The site on this antibiotic biosynthesis monooxygenase from Novosphingobium posed a problem of mixed chemistry. Lysines lay close to a nonpolar stretch of methionine, isoleucine and proline, and backbone groups along its loops and strands offered hydrogen bonds. A nanobody (VHH) binding there had to cover the greasy surface without stranding the polar groups beside it.

Target sequence: MTFAKQYVLTAAEDKVTDLKLALLALAIRVRSIPGASGVEVLQDRDDPANFLFIEHWDSAEAHQSGGKLLGKEAFAPIMGAIGAPPKAYSLDSLMD

Starting nanobody: EVQLVESGGGLVQAGGSLRLSCVASGIDVEISRMAWYRQPPGNERDWVATIFSKWIEYADSVKGRFTVSRDNAKNTLYLQMNSLEPEDTATYYCWDNFLDIWGQGTLVTVSS

All structures and binding effects described here were predicted by computation, and none was measured. Residues are numbered sequentially along each chain, without an antibody numbering scheme. Every substitution was in the nanobody, and each mutant was compared with its parent, the best design up to that point.

In the starting model, D28 and E30 of CDR1 formed salt bridges with target K72, while I31 lay against target K72 and F75. In CDR2, F52 and W55 covered target M79 and the loop from I82 to P86. CDR3 reached the target's strands at K5, Y7 and A88, and a helix at Q64.

## Mutant 1: positions 28 and 97

D28W/N97Q had a positive predicted effect and became the parent. The tryptophan gave up the salt bridge to target K72 but spread across L70, G71 and K72. In CDR3, Q97 kept the backbone hydrogen bond to target K5 and lost the bond to A88. Nanobody I31 also reached target M79, and F98 reached P86. Broader nonpolar contact may have outweighed the polar losses, though neither substitution was tested alone.

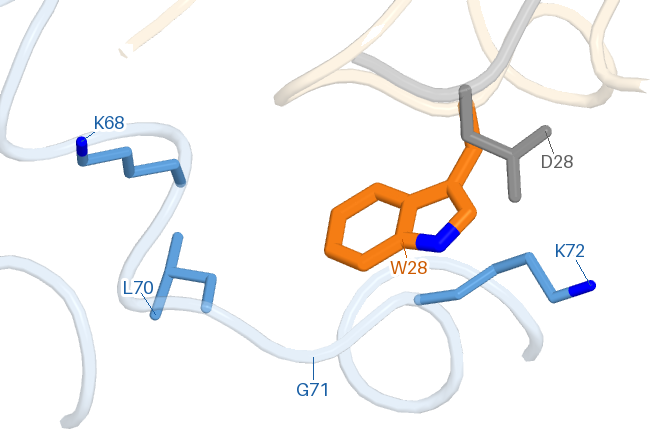
D28W beside target K68, L70, G71 and K72, with the old side chain in gray, the new one in orange and target residues in blue. Here and below, any dashes link polar atoms that lie close in one sampled model; the text counts only contacts that most of the models share.

## Mutant 2: positions 31 and 55

For I31W/W55N, the predicted effect was strongly negative, and the nanobody could not be placed reliably. In the parent, I31 fitted against target K72, F75 and M79, while W55 covered I82 through P85. An indole may have been too bulky at the first site, or asparagine too small and polar at the second.

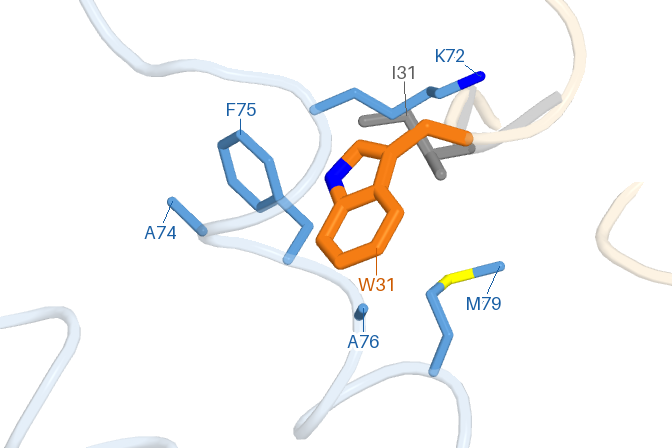
I31W, laid onto the parent's pose, near target K72, F75 and M79.

## Mutant 3: positions 26 and 98

G26D/F98I was negative in its predicted effect. Like the glycine, D26 only grazed target K68, forming no salt bridge despite its complementary charge. I98 retained the backbone bond to target K5 and the contact with Y7, but fell short of P86 and A88. Nanobody I31 also lost target M79, although L99 gained Q64. The branched side chain probably covered less of the strand surface than the flat ring had.

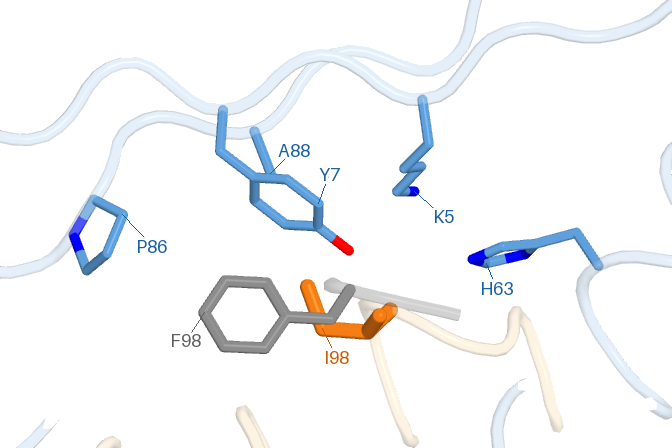
F98I among target K5, Y7, P86 and A88.

## Mutant 4: positions 33 and 52

R33V/F52L produced a large negative predicted effect, with no dependable binding geometry. R33 had touched target P85 and donated a hydrogen bond to the P86 backbone, which a valine side chain cannot do. F52 had spanned target M79, I82, P85 and P86, and leucine offered less surface. Either loss could have loosened the hold on this loop.

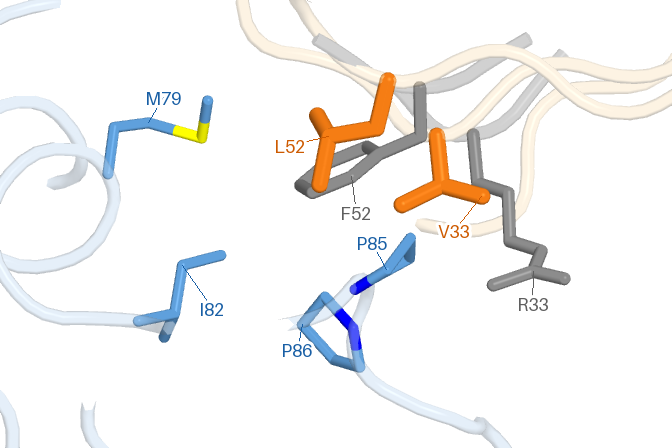
R33V and F52L facing target M79, I82, P85 and P86.

## Mutant 5: positions 28 and 52

With W28Q/F52M, the prediction was strongly negative and the placement of the nanobody uncertain. Two aromatic rings were removed together, one from target L70, G71 and K72, the other from the patch around M79 and P85. Methionine preserved the nonpolar character of position 52, but a flexible chain may have been a poor replacement for a rigid face.

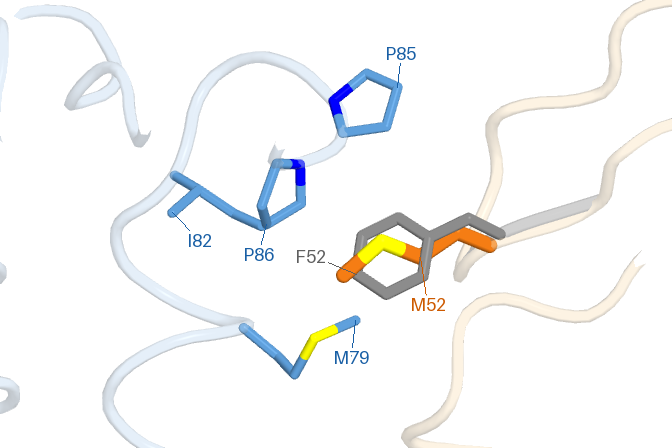
F52M near target M79, I82, P85 and P86.

## Mutant 6: positions 31 and 101

The predicted effect of I31E/I101Q was sharply negative, and no credible complex emerged. Although target K72 was nearby, a glutamate at 31 would also have faced F75 and M79, where shedding its bound water would be costly. Glutamine meanwhile replaced the isoleucine that had rested on target Q64, and its share of the loss could not be separated.

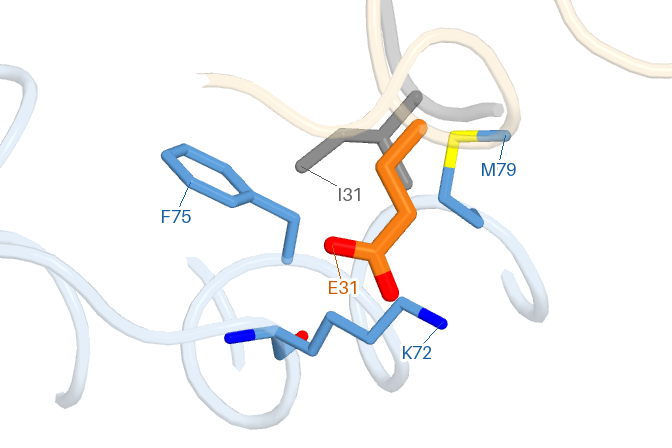
I31E beside target K72, F75 and M79.

## Mutant 7: positions 33 and 53

R33H/S53K gave a positive predicted effect and was carried forward as the parent. Histidine preserved both roles of the arginine, touching target P85 and hydrogen bonding to the P86 backbone. Whereas S53 had scarcely reached target M79, K53 lay against it and bonded to its backbone. Target Q64 exchanged its contact with nanobody I101 for one with V2. The lysine's reach was a plausible source of the gain, though histidine may have contributed.

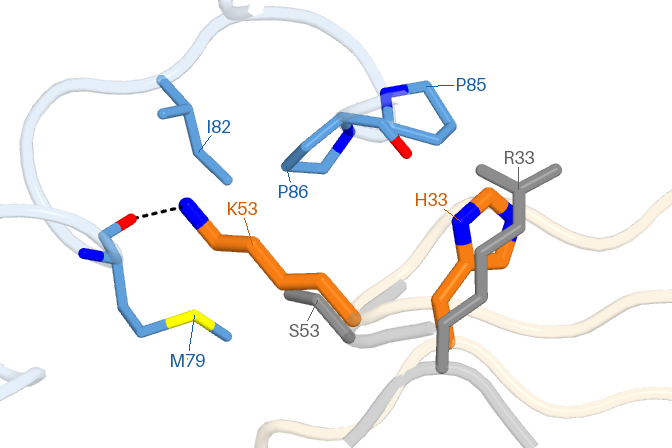
R33H and S53K along target M79, I82, P85 and P86.

## Mutant 8: positions 26 and 53

G26K/K53L had a strongly negative predicted effect. K26 brought a positive charge close to target K68, where glycine had hardly made contact. L53 still rested on target M79 but had no side-chain donor for its backbone. Electrostatic repulsion and the missing hydrogen bond could both have counted against this mutant.

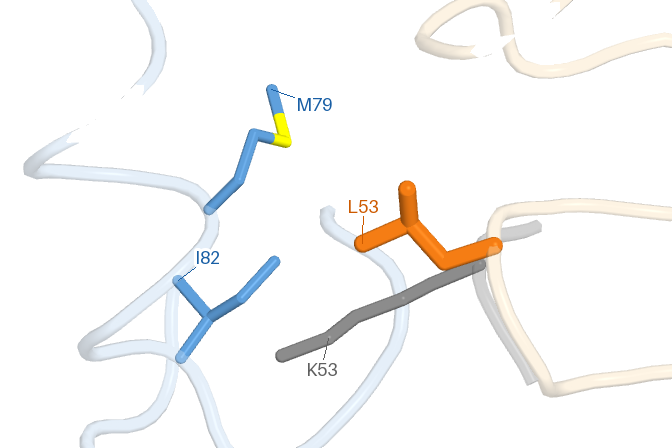
K53L next to target M79 and I82.

## Mutant 9: positions 52 and 55

A large negative effect was predicted for F52W/W55R, whose binding mode was left unresolved. The parent's two rings had shared the nonpolar target surface from M79 to P86. The larger indole at 52 may not have fitted, while arginine at 55 would have presented a charge to I82, G83, A84 and P85, none of which could neutralize it.

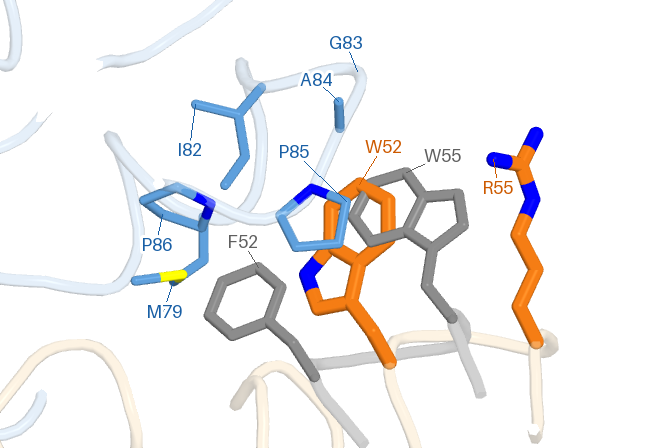
F52W and W55R over target M79 and the loop from I82 to P86.

## Mutant 10: positions 28 and 53

For W28D/K53R the predicted effect was negative. Aspartate restored the salt bridge to target K72, at the expense of the indole's contact with G71 and K72. Arginine reproduced the lysine's contact and hydrogen bond with target M79, and smaller rearrangements occurred around Q64, K68 and K5. Because position 53 kept its interactions, the lost ring seemed the likelier cause, in keeping with mutant 1.

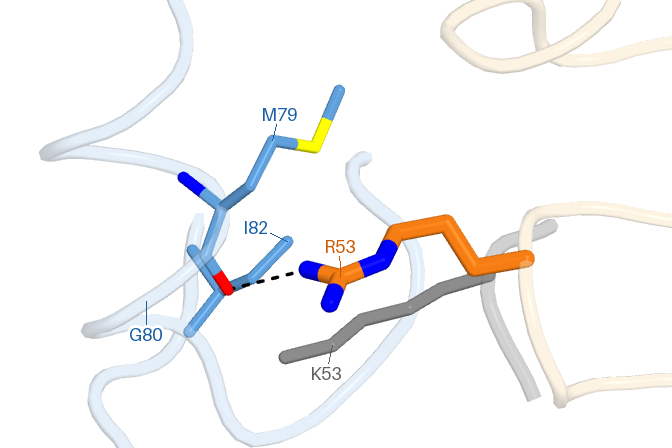
K53R beside target M79, G80 and I82.

## Mutant 11: positions 26 and 99

G26W/L99S was predicted to have a positive effect, and it became the parent. W26 rested against target K68, a reasonable pairing because an indole can cover a lysine's hydrocarbon chain. S99, like the leucine before it, made only glancing contacts around target K5 and H63. Elsewhere, nanobody D100 gained a hydrogen bond to target S90, Q97 bonded through its backbone to K5, and I101 replaced V2 against Q64. The gain could have come from the new ring, the adjustment of CDR3, or both.

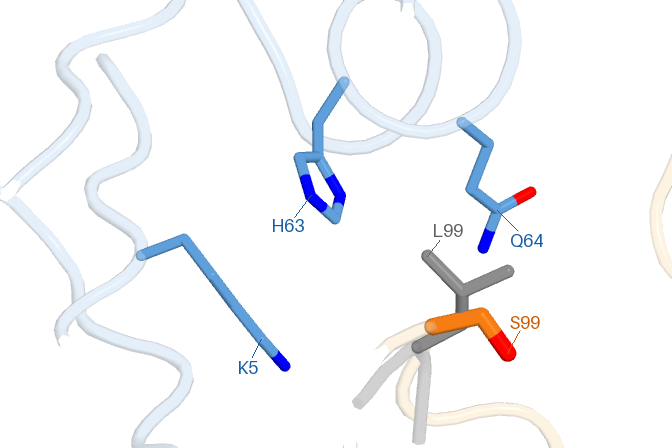
L99S near target K5, H63 and Q64.

## Mutant 12: positions 28 and 52

W28L/F52K was strongly negative in the prediction and yielded no trustworthy arrangement of the two proteins. Leucine offered less surface than tryptophan to target G71 and K72. Lysine put a charged group where F52 had lain among target M79, I82, P85 and P86, probably the more disruptive change on chemical grounds.

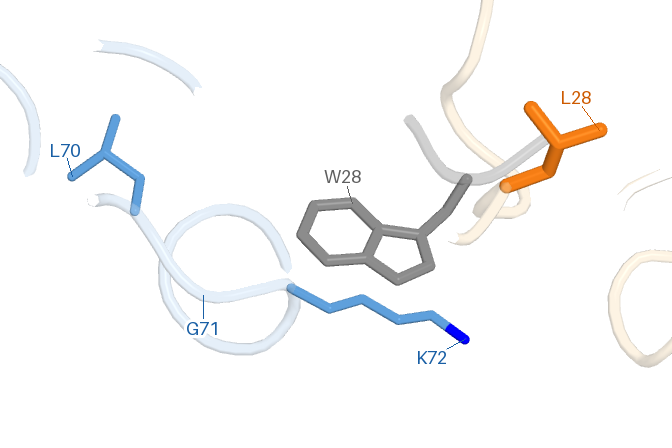
W28L, laid onto the parent's pose, beside target L70, G71 and K72.

## Mutant 13: positions 28 and 97

The double reversion W28D/Q97N had a large negative predicted effect, leaving the nanobody's position in doubt. It removed the ring from target G71 and K72 and shortened Q97, which in this parent touched target A88 and bonded to its backbone. Yet D28 and N97 had both made contacts in the starting design, so the contacts alone did not explain the size of the loss.

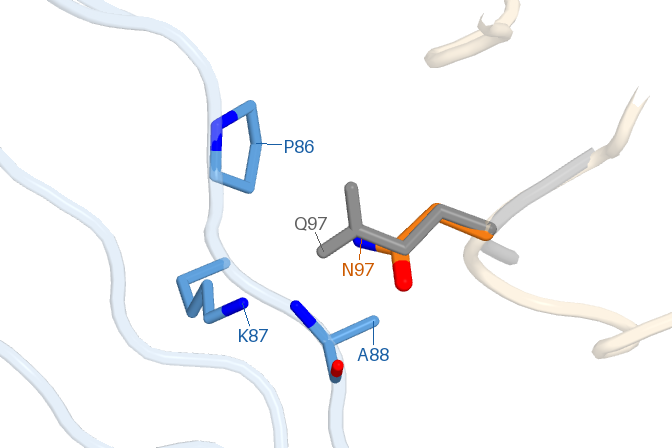
Q97N, laid onto the parent's pose, near target P86, K87 and A88.

## Mutant 14: positions 31 and 99

With I31N/S99N, the predicted effect was markedly negative. N31 only brushed target K72 and no longer reached F75 or M79, and nearby nanobody H33 lost its contact with target P85. Position 99 remained peripheral. The loss of nonpolar contact at 31 therefore seemed the stronger explanation, consistent with the earlier glutamate mutant.

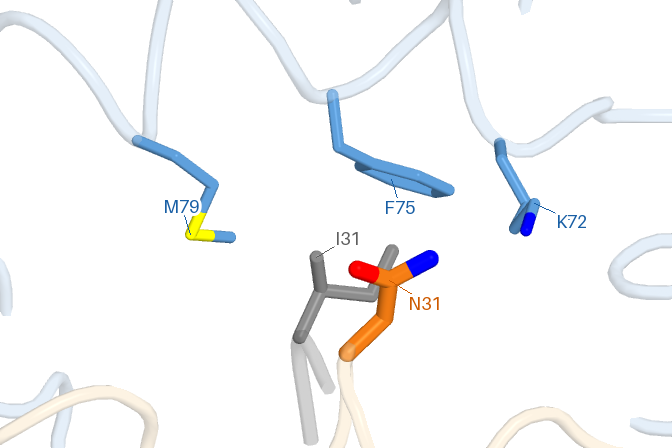
I31N facing target K72, F75 and M79.

## Mutant 15: positions 52 and 98

F52L/F98Y gave a strongly negative predicted effect. L52 kept target P85 but lost M79, I82 and P86. Y98 stayed against target Y7, yet left P86 and A88 for E55 and F75, hydrogen bonding to E55 and exchanging its backbone bond to K5 for one to H63. Nanobody H33 lost its hold on the target's prolines, and Q97 its bond to A88. The new interactions apparently did not compensate for those given up.

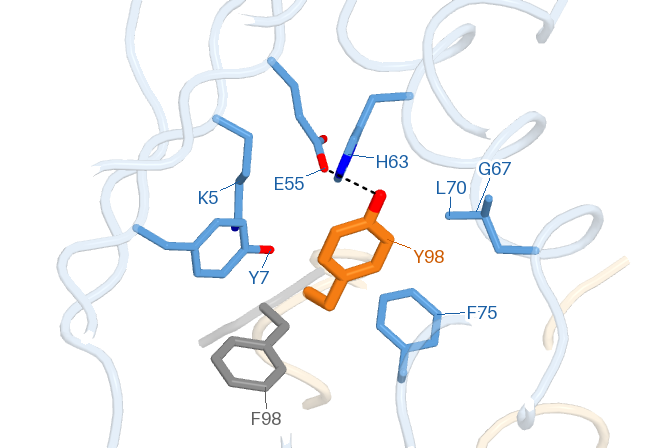
F98Y among target K5, Y7, E55, H63 and F75.

## Mutant 16: positions 98 and 101

The prediction for F98W/I101L was also strongly negative. Despite its larger ring, W98 retained only target Y7, losing P86, A88 and the backbone bond to K5. L101 made weaker contact with target Q64 than isoleucine had. Both substitutions conserved the class of side chain, which suggested that shape mattered as well as hydrophobicity.

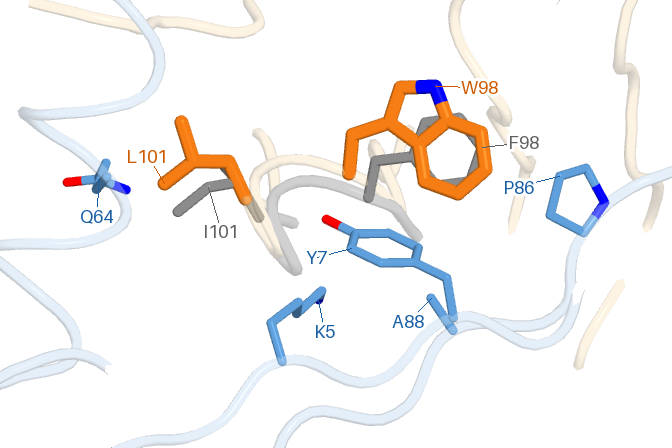
F98W and I101L near target K5, Y7, Q64, P86 and A88.

## Mutant 17: positions 55 and 98

W55F/F98I had a large negative predicted effect, and the model offered no reliable complex. Phenylalanine provided a smaller face for target I82 through P85, while isoleucine removed the ring from Y7, P86 and A88. F98I had done less harm in mutant 3, hinting at an added cost from W55F, although the parent and accompanying substitution differed.

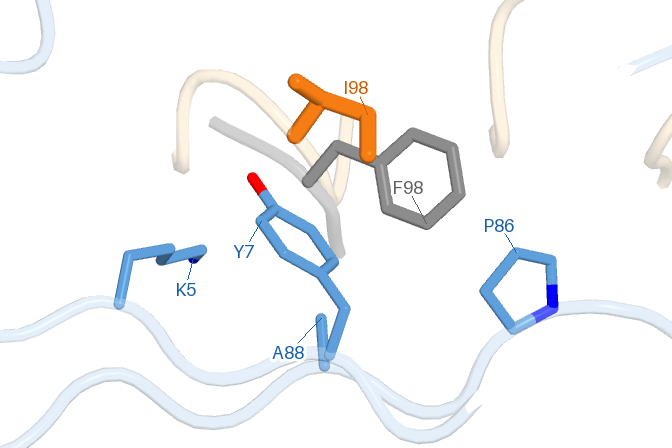
F98I beside target K5, Y7, P86 and A88.

## Mutant 18: positions 33 and 101

For H33F/I101W, the predicted effect was heavily negative. F33 touched target P86 but could not donate to its backbone, and it lost P85. W101 maintained contact with target Q64. Farther away, nanobody W55 lost target I82, and F98 lost A88 and its bond to K5. The missing donor or the added bulk may have shifted the whole interface.

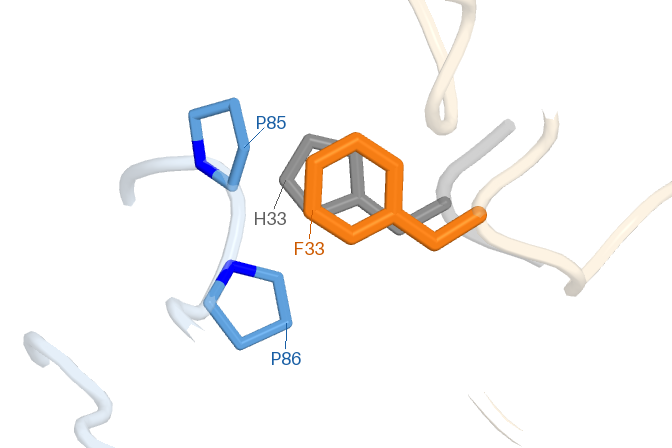
H33F next to target P85 and P86.

## What the predictions favored

The best design was mutant 11, which carried G26W/D28W/R33H/S53K/N97Q/L99S. Its predicted binding was far better than that of the starting nanobody, and its interface was modelled with confidence.

Final nanobody: EVQLVESGGGLVQAGGSLRLSCVASWIWVEISHMAWYRQPPGNERDWVATIFKKWIEYADSVKGRFTVSRDNAKNTLYLQMNSLEPEDTATYYCWDQFSDIWGQGTLVTVSS

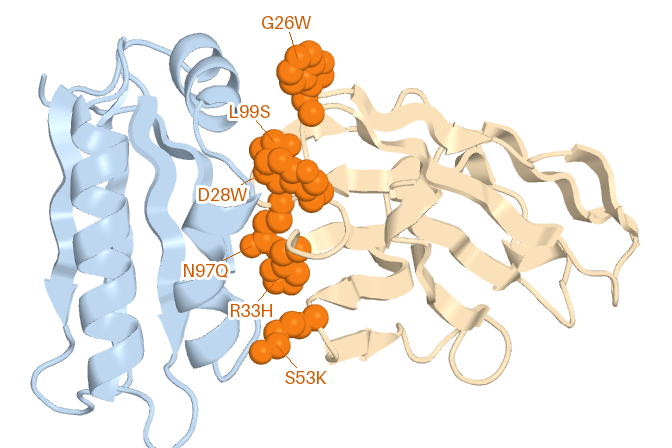
The final complex, with the target in pale blue, the nanobody in pale orange and the side chains that differ from the start as orange spheres.

The predictions favored nonpolar side chains of particular shapes at the heart of the interface: I31 against target F75 and M79, F52 and W55 over the surface from M79 to P86, and F98 against Y7, P86 and A88. Every mutant that altered one of these fared worse than its parent, although each carried a second substitution.

Around that core, the preferred designs placed hydrogen-bond donors against the target's backbone, with H33 meeting P86, K53 meeting M79 and Q97 meeting A88. Tryptophans at 26 and 28 covered target K68 and K72, while E30 retained a salt bridge to K72. At the margin, a small serine was accommodated at 99, D100 bonded to target S90, and I101 rested on Q64.

The changes to avoid, on these predictions, were polar or charged groups on the nonpolar patch, larger or smaller replacements for the core side chains, loss of the donors at 33 and 53, and a positive charge beside target K68.